# Designing a nanobody against Cas2

The target was Cas2, a CRISPR-associated protein from the Bacillaceae, and the binder was a nanobody of 115 residues. Nothing was measured in a laboratory: the structures and the effects of all substitutions were computed predictions.

Target sequence: MEKLKSYLISYDLIGPNRDYDSVTEKIKSYGTWARPLESVWIIKSDDSATTIRDNVFSVMDSNDKLIVTGLTGEAAWQNLSPKLSEWLKENL

Starting nanobody: QVQLVESGGALVQPGGSLRLSCAASGFTISDYSKRWYRQAPGKEREWVAGMNGLYDELSYEDSVKGRFTISRDDARNTVYLQMNSLKPEDTAVYYCNVQRGFSYWGQGTQVTVSS

Structure prediction before any mutation:
């Protein structure tokens, strides 16, 4: 049994392809994910931030912007659904 | 005692179908993310299919899309992988994984597709 790390993923698609579907499907392949905002995701993974970045960026244009950052668990939010709020309390 | 037990692995001919089961005991998996992985000899374990625990959304690796279906039965505390149109390349040990804050794995079940 291994405790998974929590990561925030956010992006701006700038290049001509703007392939939101490919980026979305890549992030969903992590299995344990939440999407609190349109371009903000939280995932659980034992991969490093560098590994996650490389995996997600592989379907992006070379001038797109991407950040992957670890989360310490302290968080606050407003106007998210009750179901998402419970998920955040349990997973962060 | 917390346990995941896969079953249903078998030897099948190409083009055949097989359904894998993963039964959980000692805890309820309805809110867990549910995932299937596979590992062929000499290769790294690879993700095959998943069901998100929050949204219940399904996702599949490209090579199995349209052929494999993940599903669940909450009354039996079980997740399934229906595998159709099997190919020799699908030969692997298949592992069930469920996760929320922690990750739990089953022991694996062997699927062999012989040409």
């Amino acid at each position: 049994m291994e405790k998974l790390k929590s990561y925030l993923i956010s992006y701006d698609l700038i290049g001509p392809n703007r392939d939101y579907d490919s980026v979305t499907e890549k992030i969903k392949s992590y299995g344990t994910w939440a999407r609190p905002l349109e371009s903000v995701w939280i995932i659980k993974s034992d991969d490093s931030a560098t590994t996650i970045r490389d995996n997600v960026f592989s379907v992006m244009d070379s001038n797109d912007k991407l950040i992957v950052t670890g989360l310490t668990g302290e968080a606050a939010w407003q106007n998210l659904s009750p179901k998402l709020s419970e998920w955040l309390k349990e997973n962060l | 005692q917390v346990q995941l037990v896969e079953s249903g692995g078998a030897l099948v001919q190409p083009g055949g179908s097989l359904r894998l089961s993963c039964a959980a005991s000692g805890f309820t998996i309805s809110d867990y993310s549910k995932r299937w992985y596979r590992q062929a000899p000499g290769k790294e374990r690879e993700w095959v299919a998943g069901m998100n625990g929050l949204y219940d959304e399904l996702s599949y690796e490209d090579s199995v899309k349209g052929r494999f279906t993940i599903s669940r039965d909450d009354a039996r505390n079980t997740v399934y992988l229906q595998m159709n149109s099997l190919k020799p390349e699908d030969t692997a040990v298949y592992y069930c994984n469920v996760q929320r804050g922690f990750s739990y794995w089953g022991q694996g079940t062997q699927v062999t597709v012989s040409s």

The site on Cas2 centred on a short strand, Thr32 to Ala34. Around it lay a helical stretch including Glu25, Lys28 and Ser29, the N-terminal residues Met1 to Leu4, and a helix bearing Lys83, Leu84 and Trp87. Residues are numbered sequentially along each chain, not by an antibody scheme.

The starting nanobody could not be placed on the target with confidence. Each round altered the best design so far and was judged against it.

Round 1. Binder Glu57, in CDR2, was changed to Met, replacing a negative charge with a flexible hydrophobic chain. With the starting pose uncertain, no contacts could be assigned to the glutamate. Modeling suggested that the binder lost affinity for the target upon this substitution. The variant also lacked a reliable pose, so no structural reason could be given, and Glu57 stayed.

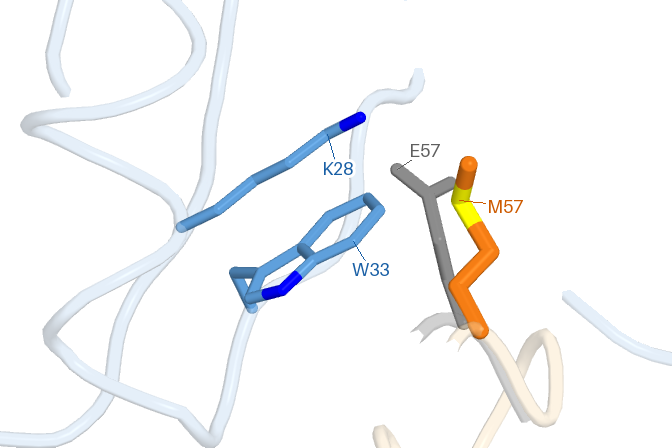
Binder Glu57 to Met near target Lys28 and Trp33, with the old side chain in gray, the new one in orange and target residues in blue. These views use one predicted model apiece and draw its polar contacts as dashes; the text follows the consensus of the predictions, so the two can differ.

Round 2. Two substitutions were made in the binder's CDR3, Gln99 to Met and Tyr104 to Trp, neither at a position with known partners. Together they rendered the binder less potent in its predicted binding. The placement remained uncertain, and the effect of losing an amide could not be separated from that of enlarging a ring. Both were discarded.

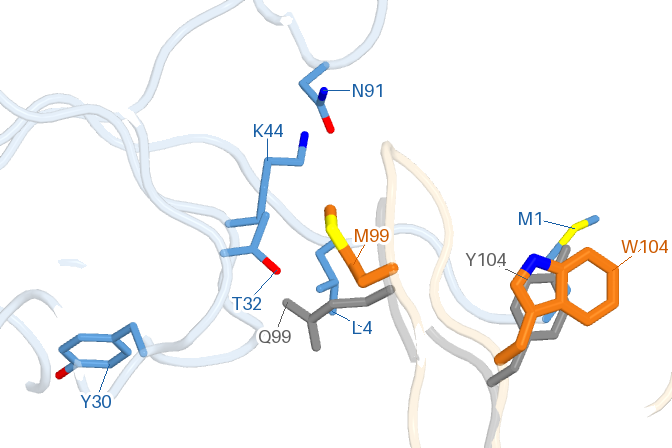
Binder Gln99 to Met and Tyr104 to Trp, with target residues including Met1, Leu4, Tyr30 and Thr32.

Round 3. The binder received Tyr55 to Gln in CDR2 and Tyr104 to Phe in CDR3, which removed a ring from one tyrosine and a hydroxyl from the other. Neither had established contacts. Set against the starting design, the variant was predicted to be a weaker binder. It yielded no dependable complex to explain the decline, and both tyrosines were retained.

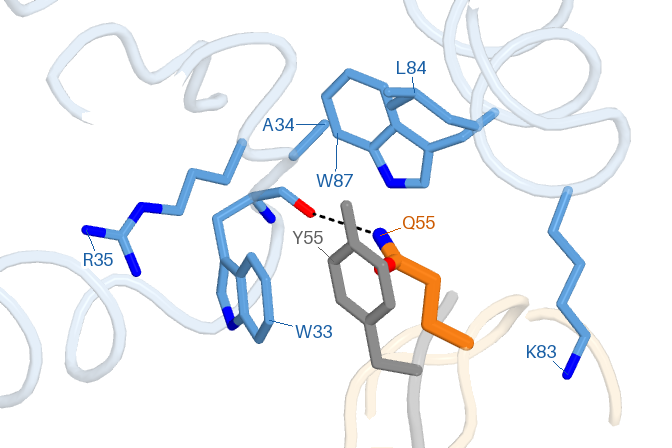
Binder Tyr55 to Gln, with target residues including Trp33, Ala34 and Arg35.

Round 4. Binder Leu54 to Met exchanged a branched hydrophobic side chain in CDR2 for an unbranched one. What the leucine touched was unknown. The variant was built from the starting design and was computed to be the weaker binder of the two. Its orientation was still unresolved, leaving the cost of this conservative change unexplained, and Leu54 remained.

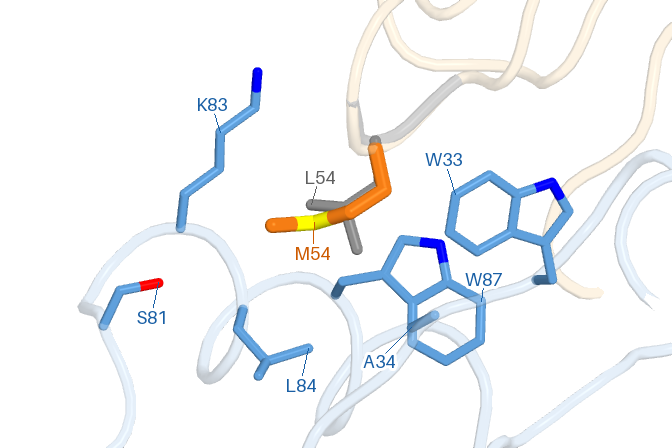
Binder Leu54 to Met, with target residues including Ala34, Lys83, Leu84 and Trp87.

Round 5. Binder Glu57, still without defined partners, was changed to Gln, which has nearly the same shape but no charge. Predicted affinity decreased relative to the starting design, and the substitution was dropped. No trustworthy pose emerged, but the setbacks with both Met and Gln suggested that the negative charge was useful.

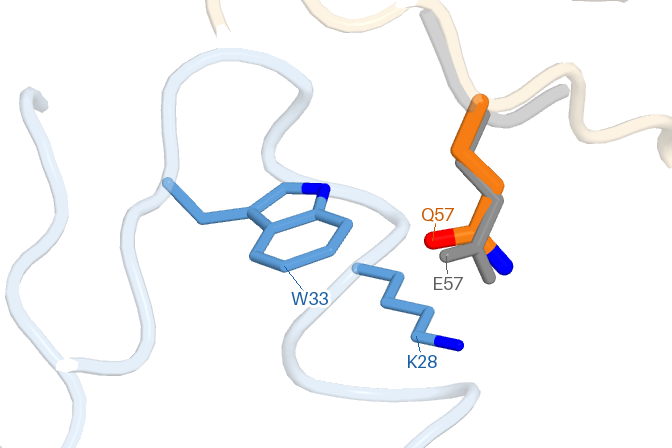
Binder Glu57 to Gln beside target Lys28 and Trp33.

Round 6. Binder Asn52 to Trp put a large aromatic group in place of a small CDR2 amide whose contacts were undetermined. Next to the starting design, the variant was expected to bind the target worse. It could not be positioned reliably either, so the cause was unclear and the starting sequence stood.

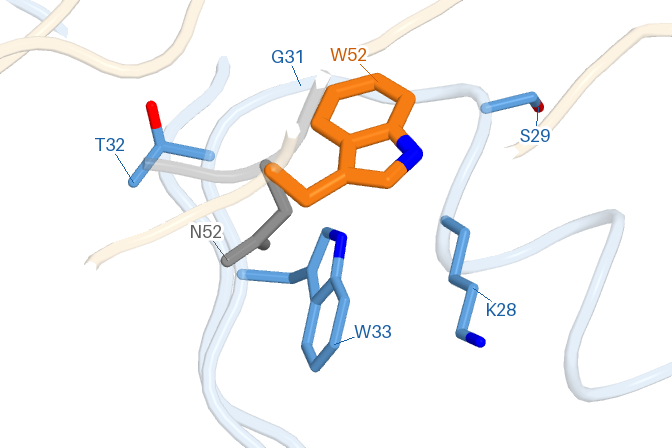
Binder Asn52 to Trp, with target residues including Gly31, Thr32 and Trp33.

Round 7. Neighbouring residues in the binder's CDR3 were changed, Gly101 to Asp and Phe102 to Tyr, neither having any assignable contact beforehand. Modeling suggested that the binder gained affinity, and the complex now took on a confident pose. Asp101 packed against target Lys3, formed salt bridges with target Lys3 and Lys44, and made a backbone-to-backbone hydrogen bond with target Leu4. Tyr102 lay against target Met1, Glu2 and Lys3. An acid among lysines and a ring along the N-terminus plausibly anchored the loop, although neither substitution could be credited alone. The pair was carried forward.

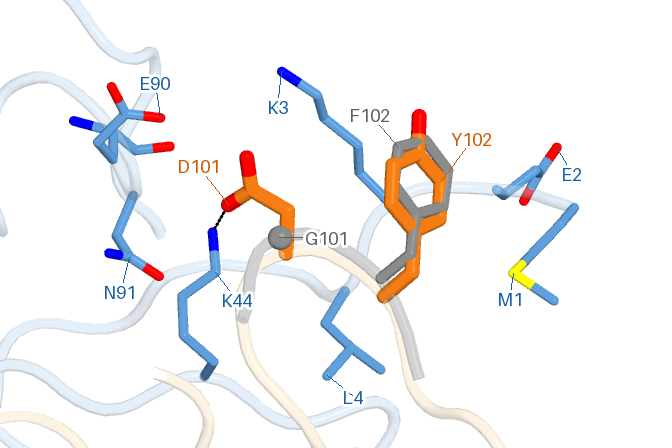
Binder Gly101 to Asp and Phe102 to Tyr, with target residues including Met1 to Leu4 and Lys44.

Round 8. Binder Asn52 and Glu57 were both changed to Trp. Asn52 had packed against target Trp33 and hydrogen-bonded to its backbone, while Glu57 had touched target Trp33 and Lys28 and formed a salt bridge with the lysine. In the prediction, the substitutions rendered the binder far less potent, and the pose became uncertain again. The bulky rings probably could not replace these polar interactions, and neither was kept. The salt bridge also offered a likely explanation for rounds 1 and 5, since neither Met nor Gln could form it.

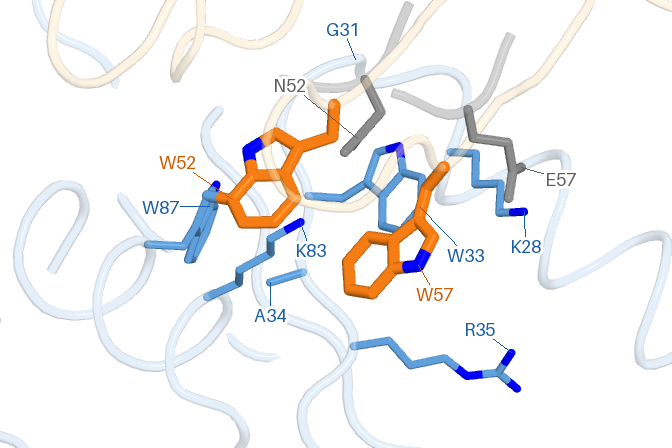
Binder Asn52 to Trp and Glu57 to Trp, with target residues including Lys28, Gly31 and Trp33.

Round 9. Binder Asn52 to Leu was combined with Asp101 to Thr. The asparagine had bonded to the backbone of target Trp33, and the aspartate had paired with target Lys3 and Lys44 as well as bonding to Leu4 through the main chain. Set against the best design so far, the variant was a much weaker binder by computation and had no well-defined pose. Leucine is close to asparagine in size but cannot hydrogen-bond through its side chain, and threonine has no charge. Either loss may have been responsible, and both substitutions were rejected.

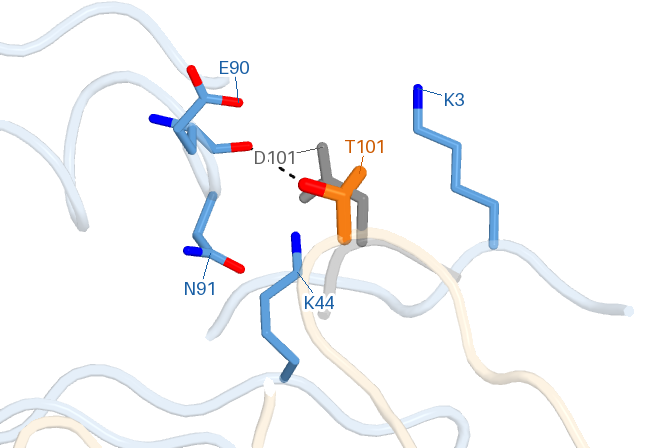
Binder Asp101 to Thr, with target Lys3, Lys44, Glu90 and Asn91.

Round 10. Binder Asp31 to Gly removed a CDR1 side chain that had made no consistent contact with the target. Of the variant and its parent, the variant was predicted to be the stronger binder. The glycine only grazed target Trp87, but other contacts rearranged. Binder Tyr32 gained a hydrogen bond to target Glu90, and binder Ser33 packed against target Gly31 while losing its bond to target Thr32. Binder Gln99 traded packing against that threonine for a bond to its backbone, and binder Arg35 lost a bond to the backbone of target Tyr30. The benefit was probably indirect, with glycine's flexibility or the loss of charge letting the loop settle differently. The substitution was adopted.

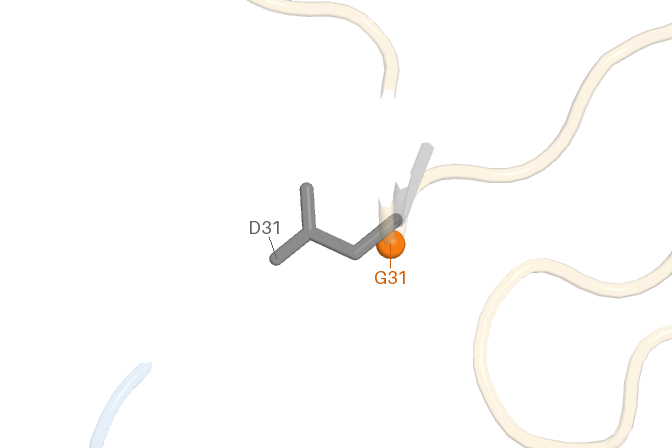
Binder Asp31 to Gly, with no target residue close enough to be drawn.

Round 11. Binder Asp101 was changed to Trp. In the current model, the aspartate's steady contact was its main-chain hydrogen bond with target Leu4. Predicted affinity fell steeply relative to the best design so far. The tryptophan preserved that bond, packed against target Lys3, Glu90 and Asn91, and bonded to the backbone of Glu90. Elsewhere, binder Arg35 regained its bond to target Tyr30, but the bonds from binder Tyr32 to target Glu90 and from binder Gln99 to the target Thr32 backbone disappeared. Added contact thus did not guarantee a better design. The ring may have displaced its neighbours, or an acid may have better suited the nearby lysines. Asp101 was retained.

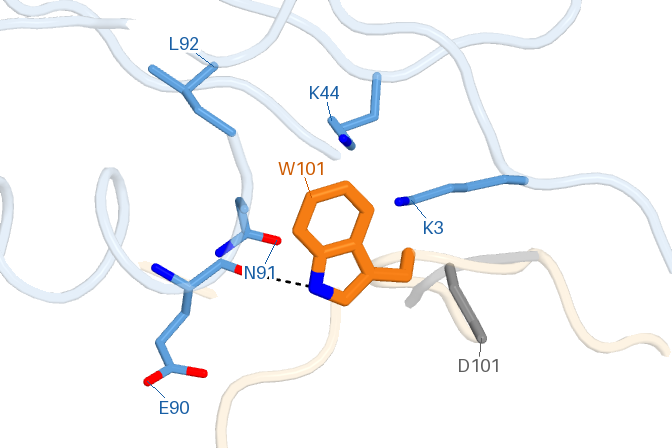
Binder Asp101 to Trp, with target residues including Lys3, Lys44, Glu90 and Asn91.

Round 12. Binder Asn52, which rested against target Trp33 and bonded to its backbone, was changed to Tyr. Next to the best design so far, the variant was predicted to bind far worse, and its placement was no longer reliable. This single substitution showed that a change at position 52 was enough to unsettle the modelled complex. Tyrosine can hydrogen-bond, but its hydroxyl probably lay too far out on too large a side chain to stand in for the amide. The asparagine stayed.

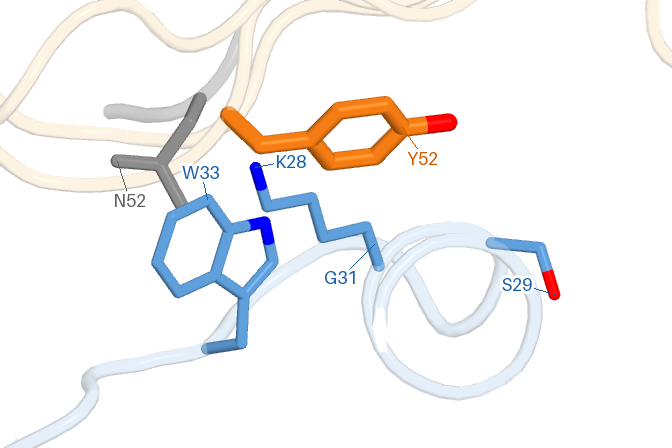
Binder Asn52 to Tyr, with target Lys28, Ser29, Gly31 and Trp33.

Round 13. Binder Asp56, a CDR2 residue in marginal contact with target Lys83, was changed to Tyr. Modeling suggested that the binder lost affinity as a result. The tyrosine likewise only brushed Lys83, so the contacts did not explain the decline, although a loose attraction between acid and lysine may have been lost. The substitution was not kept.

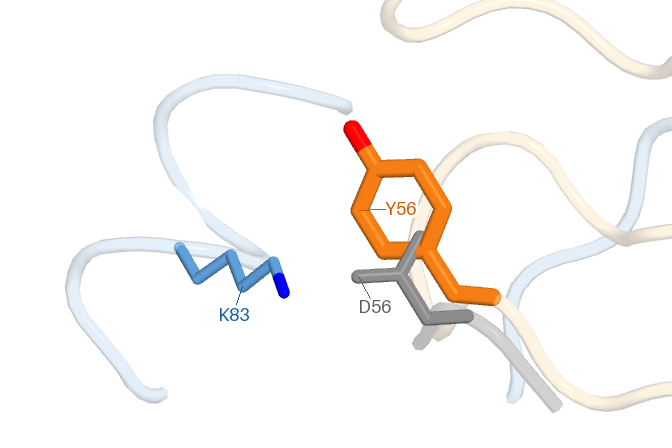
Binder Asp56 to Tyr near target Lys83.

Round 14. The binder's CDR2 received both Asn52 to Tyr and Tyr55 to Ala. Asn52 had engaged target Trp33, while Tyr55 had packed against target Trp33 and Ala34 and bonded to the backbone of target Arg35. The pair rendered the binder much less potent in the calculation, with no credible pose. Shrinking residue 55 evidently did not compensate for enlarging residue 52. Because Asn52 to Tyr had been so costly alone, the alanine's own effect could not be judged. Both were set aside.

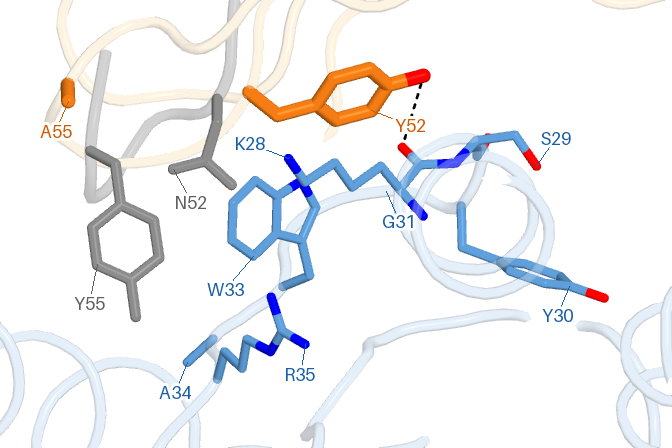
Binder Asn52 to Tyr and Tyr55 to Ala, with target residues including Gly31, Trp33, Ala34 and Arg35.

Round 15. Binder Arg35, in CDR1, was changed to Leu. The arginine had packed against target Gly31 and hydrogen-bonded to the backbone of target Ser29. Set against the best design so far, the variant was predicted to be a far stronger binder. Leucine kept the contact with the glycine while giving up the hydrogen bond. In the binder's framework, Trp47 now packed against target Ser29 and Lys65 formed a salt bridge with target Glu25, while binder Ser33 regained its bond to target Thr32. Binder Tyr32 lost its bond to target Glu90, and binder Glu57 its packing against target Lys28. A glycine leaves a flat patch of exposed backbone, and a compact nonpolar side chain probably covered it without the cost of burying a charge. Leu35 was carried forward.

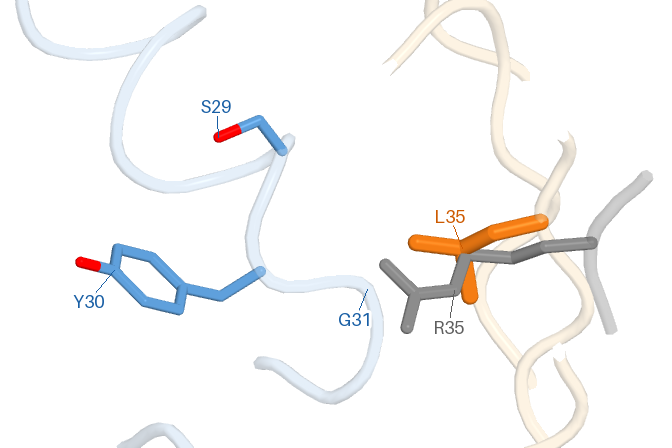
Binder Arg35 to Leu, with target Ser29, Tyr30 and Gly31.

Round 16. Binder Leu35 to Asp was paired with Tyr104 to Trp. The leucine had packed against target Gly31, and the tyrosine had only skimmed target Met1. The variant was built from the best design so far and was computed to be much the weaker binder. Trp104 packed against Met1, but Asp35 scarcely reached the glycine and the pose shifted. Binder Ser33 lost its packing and hydrogen bond with target Thr32, and the salt bridge from binder Lys65 to target Glu25 broke. The result fitted the idea that position 35 disfavored charge of either sign, though Trp104 may have contributed. Neither substitution was retained.

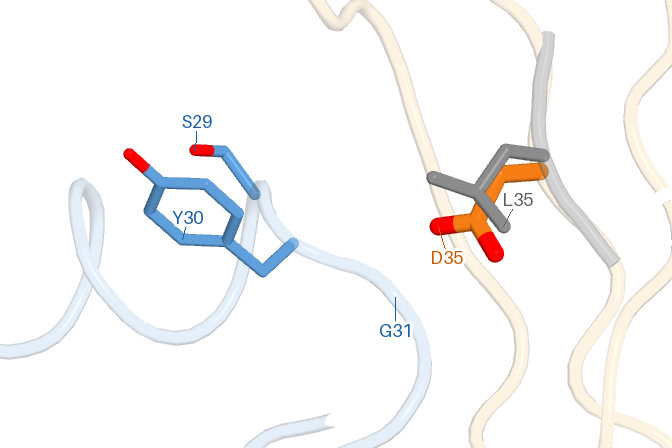
Binder Leu35 to Asp, with target Ser29, Tyr30 and Gly31.

Round 17. Binder Asn52 to Lys was combined with Arg100 to Trp in CDR3. The asparagine had packed against target Trp33 and bonded to the backbone of both target Gly31 and Trp33, whereas the arginine had made only slight contact with target Leu4. Predicted affinity dropped sharply relative to the best design so far, and the pose could no longer be trusted. A long, charged lysine was unlikely to reproduce the amide's bonds, but the tryptophan's share of the loss was unknown. Both were discarded.

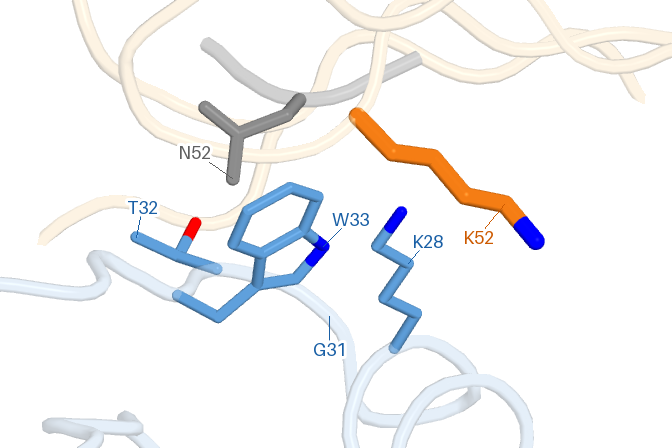
Binder Asn52 to Lys, with target Lys28, Gly31, Thr32 and Trp33.

The best design overall was that of round 15, which carried Asp31 to Gly, Arg35 to Leu, Gly101 to Asp and Phe102 to Tyr. It had a confidently modelled interface and was predicted to bind far better than the starting nanobody.

Final nanobody: QVQLVESGGALVQPGGSLRLSCAASGFTISGYSKLWYRQAPGKEREWVAGMNGLYDELSYEDSVKGRFTISRDDARNTVYLQMNSLKPEDTAVYYCNVQRDYSYWGQGTQVTVSS

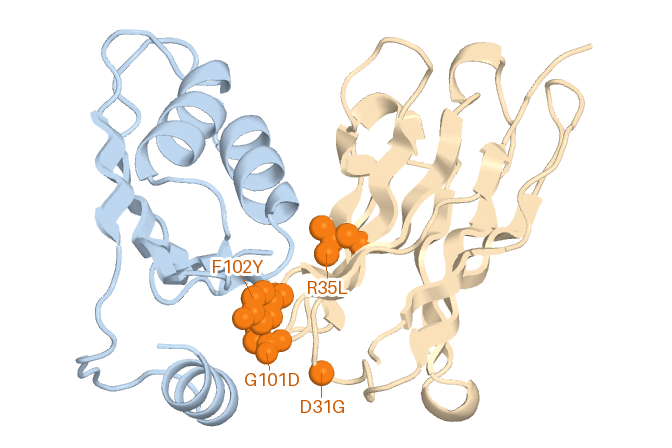
The whole final complex, with the target in pale blue, the binder in pale orange and the side chains that differ from the start as orange spheres.

The predictions favored a binder that met the exposed backbone of target Tyr30 to Trp33 with modestly sized polar side chains, supplied by binder Ser33, Asn52 and Gln99. Asn52 was the most thoroughly tested, and every variant that replaced it fared worse. Beside these hydrogen bonds, the models preferred nonpolar leucine at binder position 35, over target Gly31, and glycine at binder position 31. Further packing came from binder Leu54 against target Ala34, Lys83, Leu84 and Trp87, from binder Tyr55 against target Trp33 and Ala34, and from binder Trp47 against target Ser29.

Around this core, the predictions favored complementary charges, with binder Glu57 opposite target Lys28 and binder Lys65 opposite target Glu25. Binder Asp62 also lay near that glutamate, a possible repulsion that was never tested. At the target's N-terminus, the favored combination was binder Asp101, bonded through its backbone to target Leu4, with Tyr102 lying along target Met1 to Lys3. The changes to avoid, according to the models, were replacing Asn52, neutralizing Glu57, placing a charge at position 35, and putting a large ring at position 56 or 101.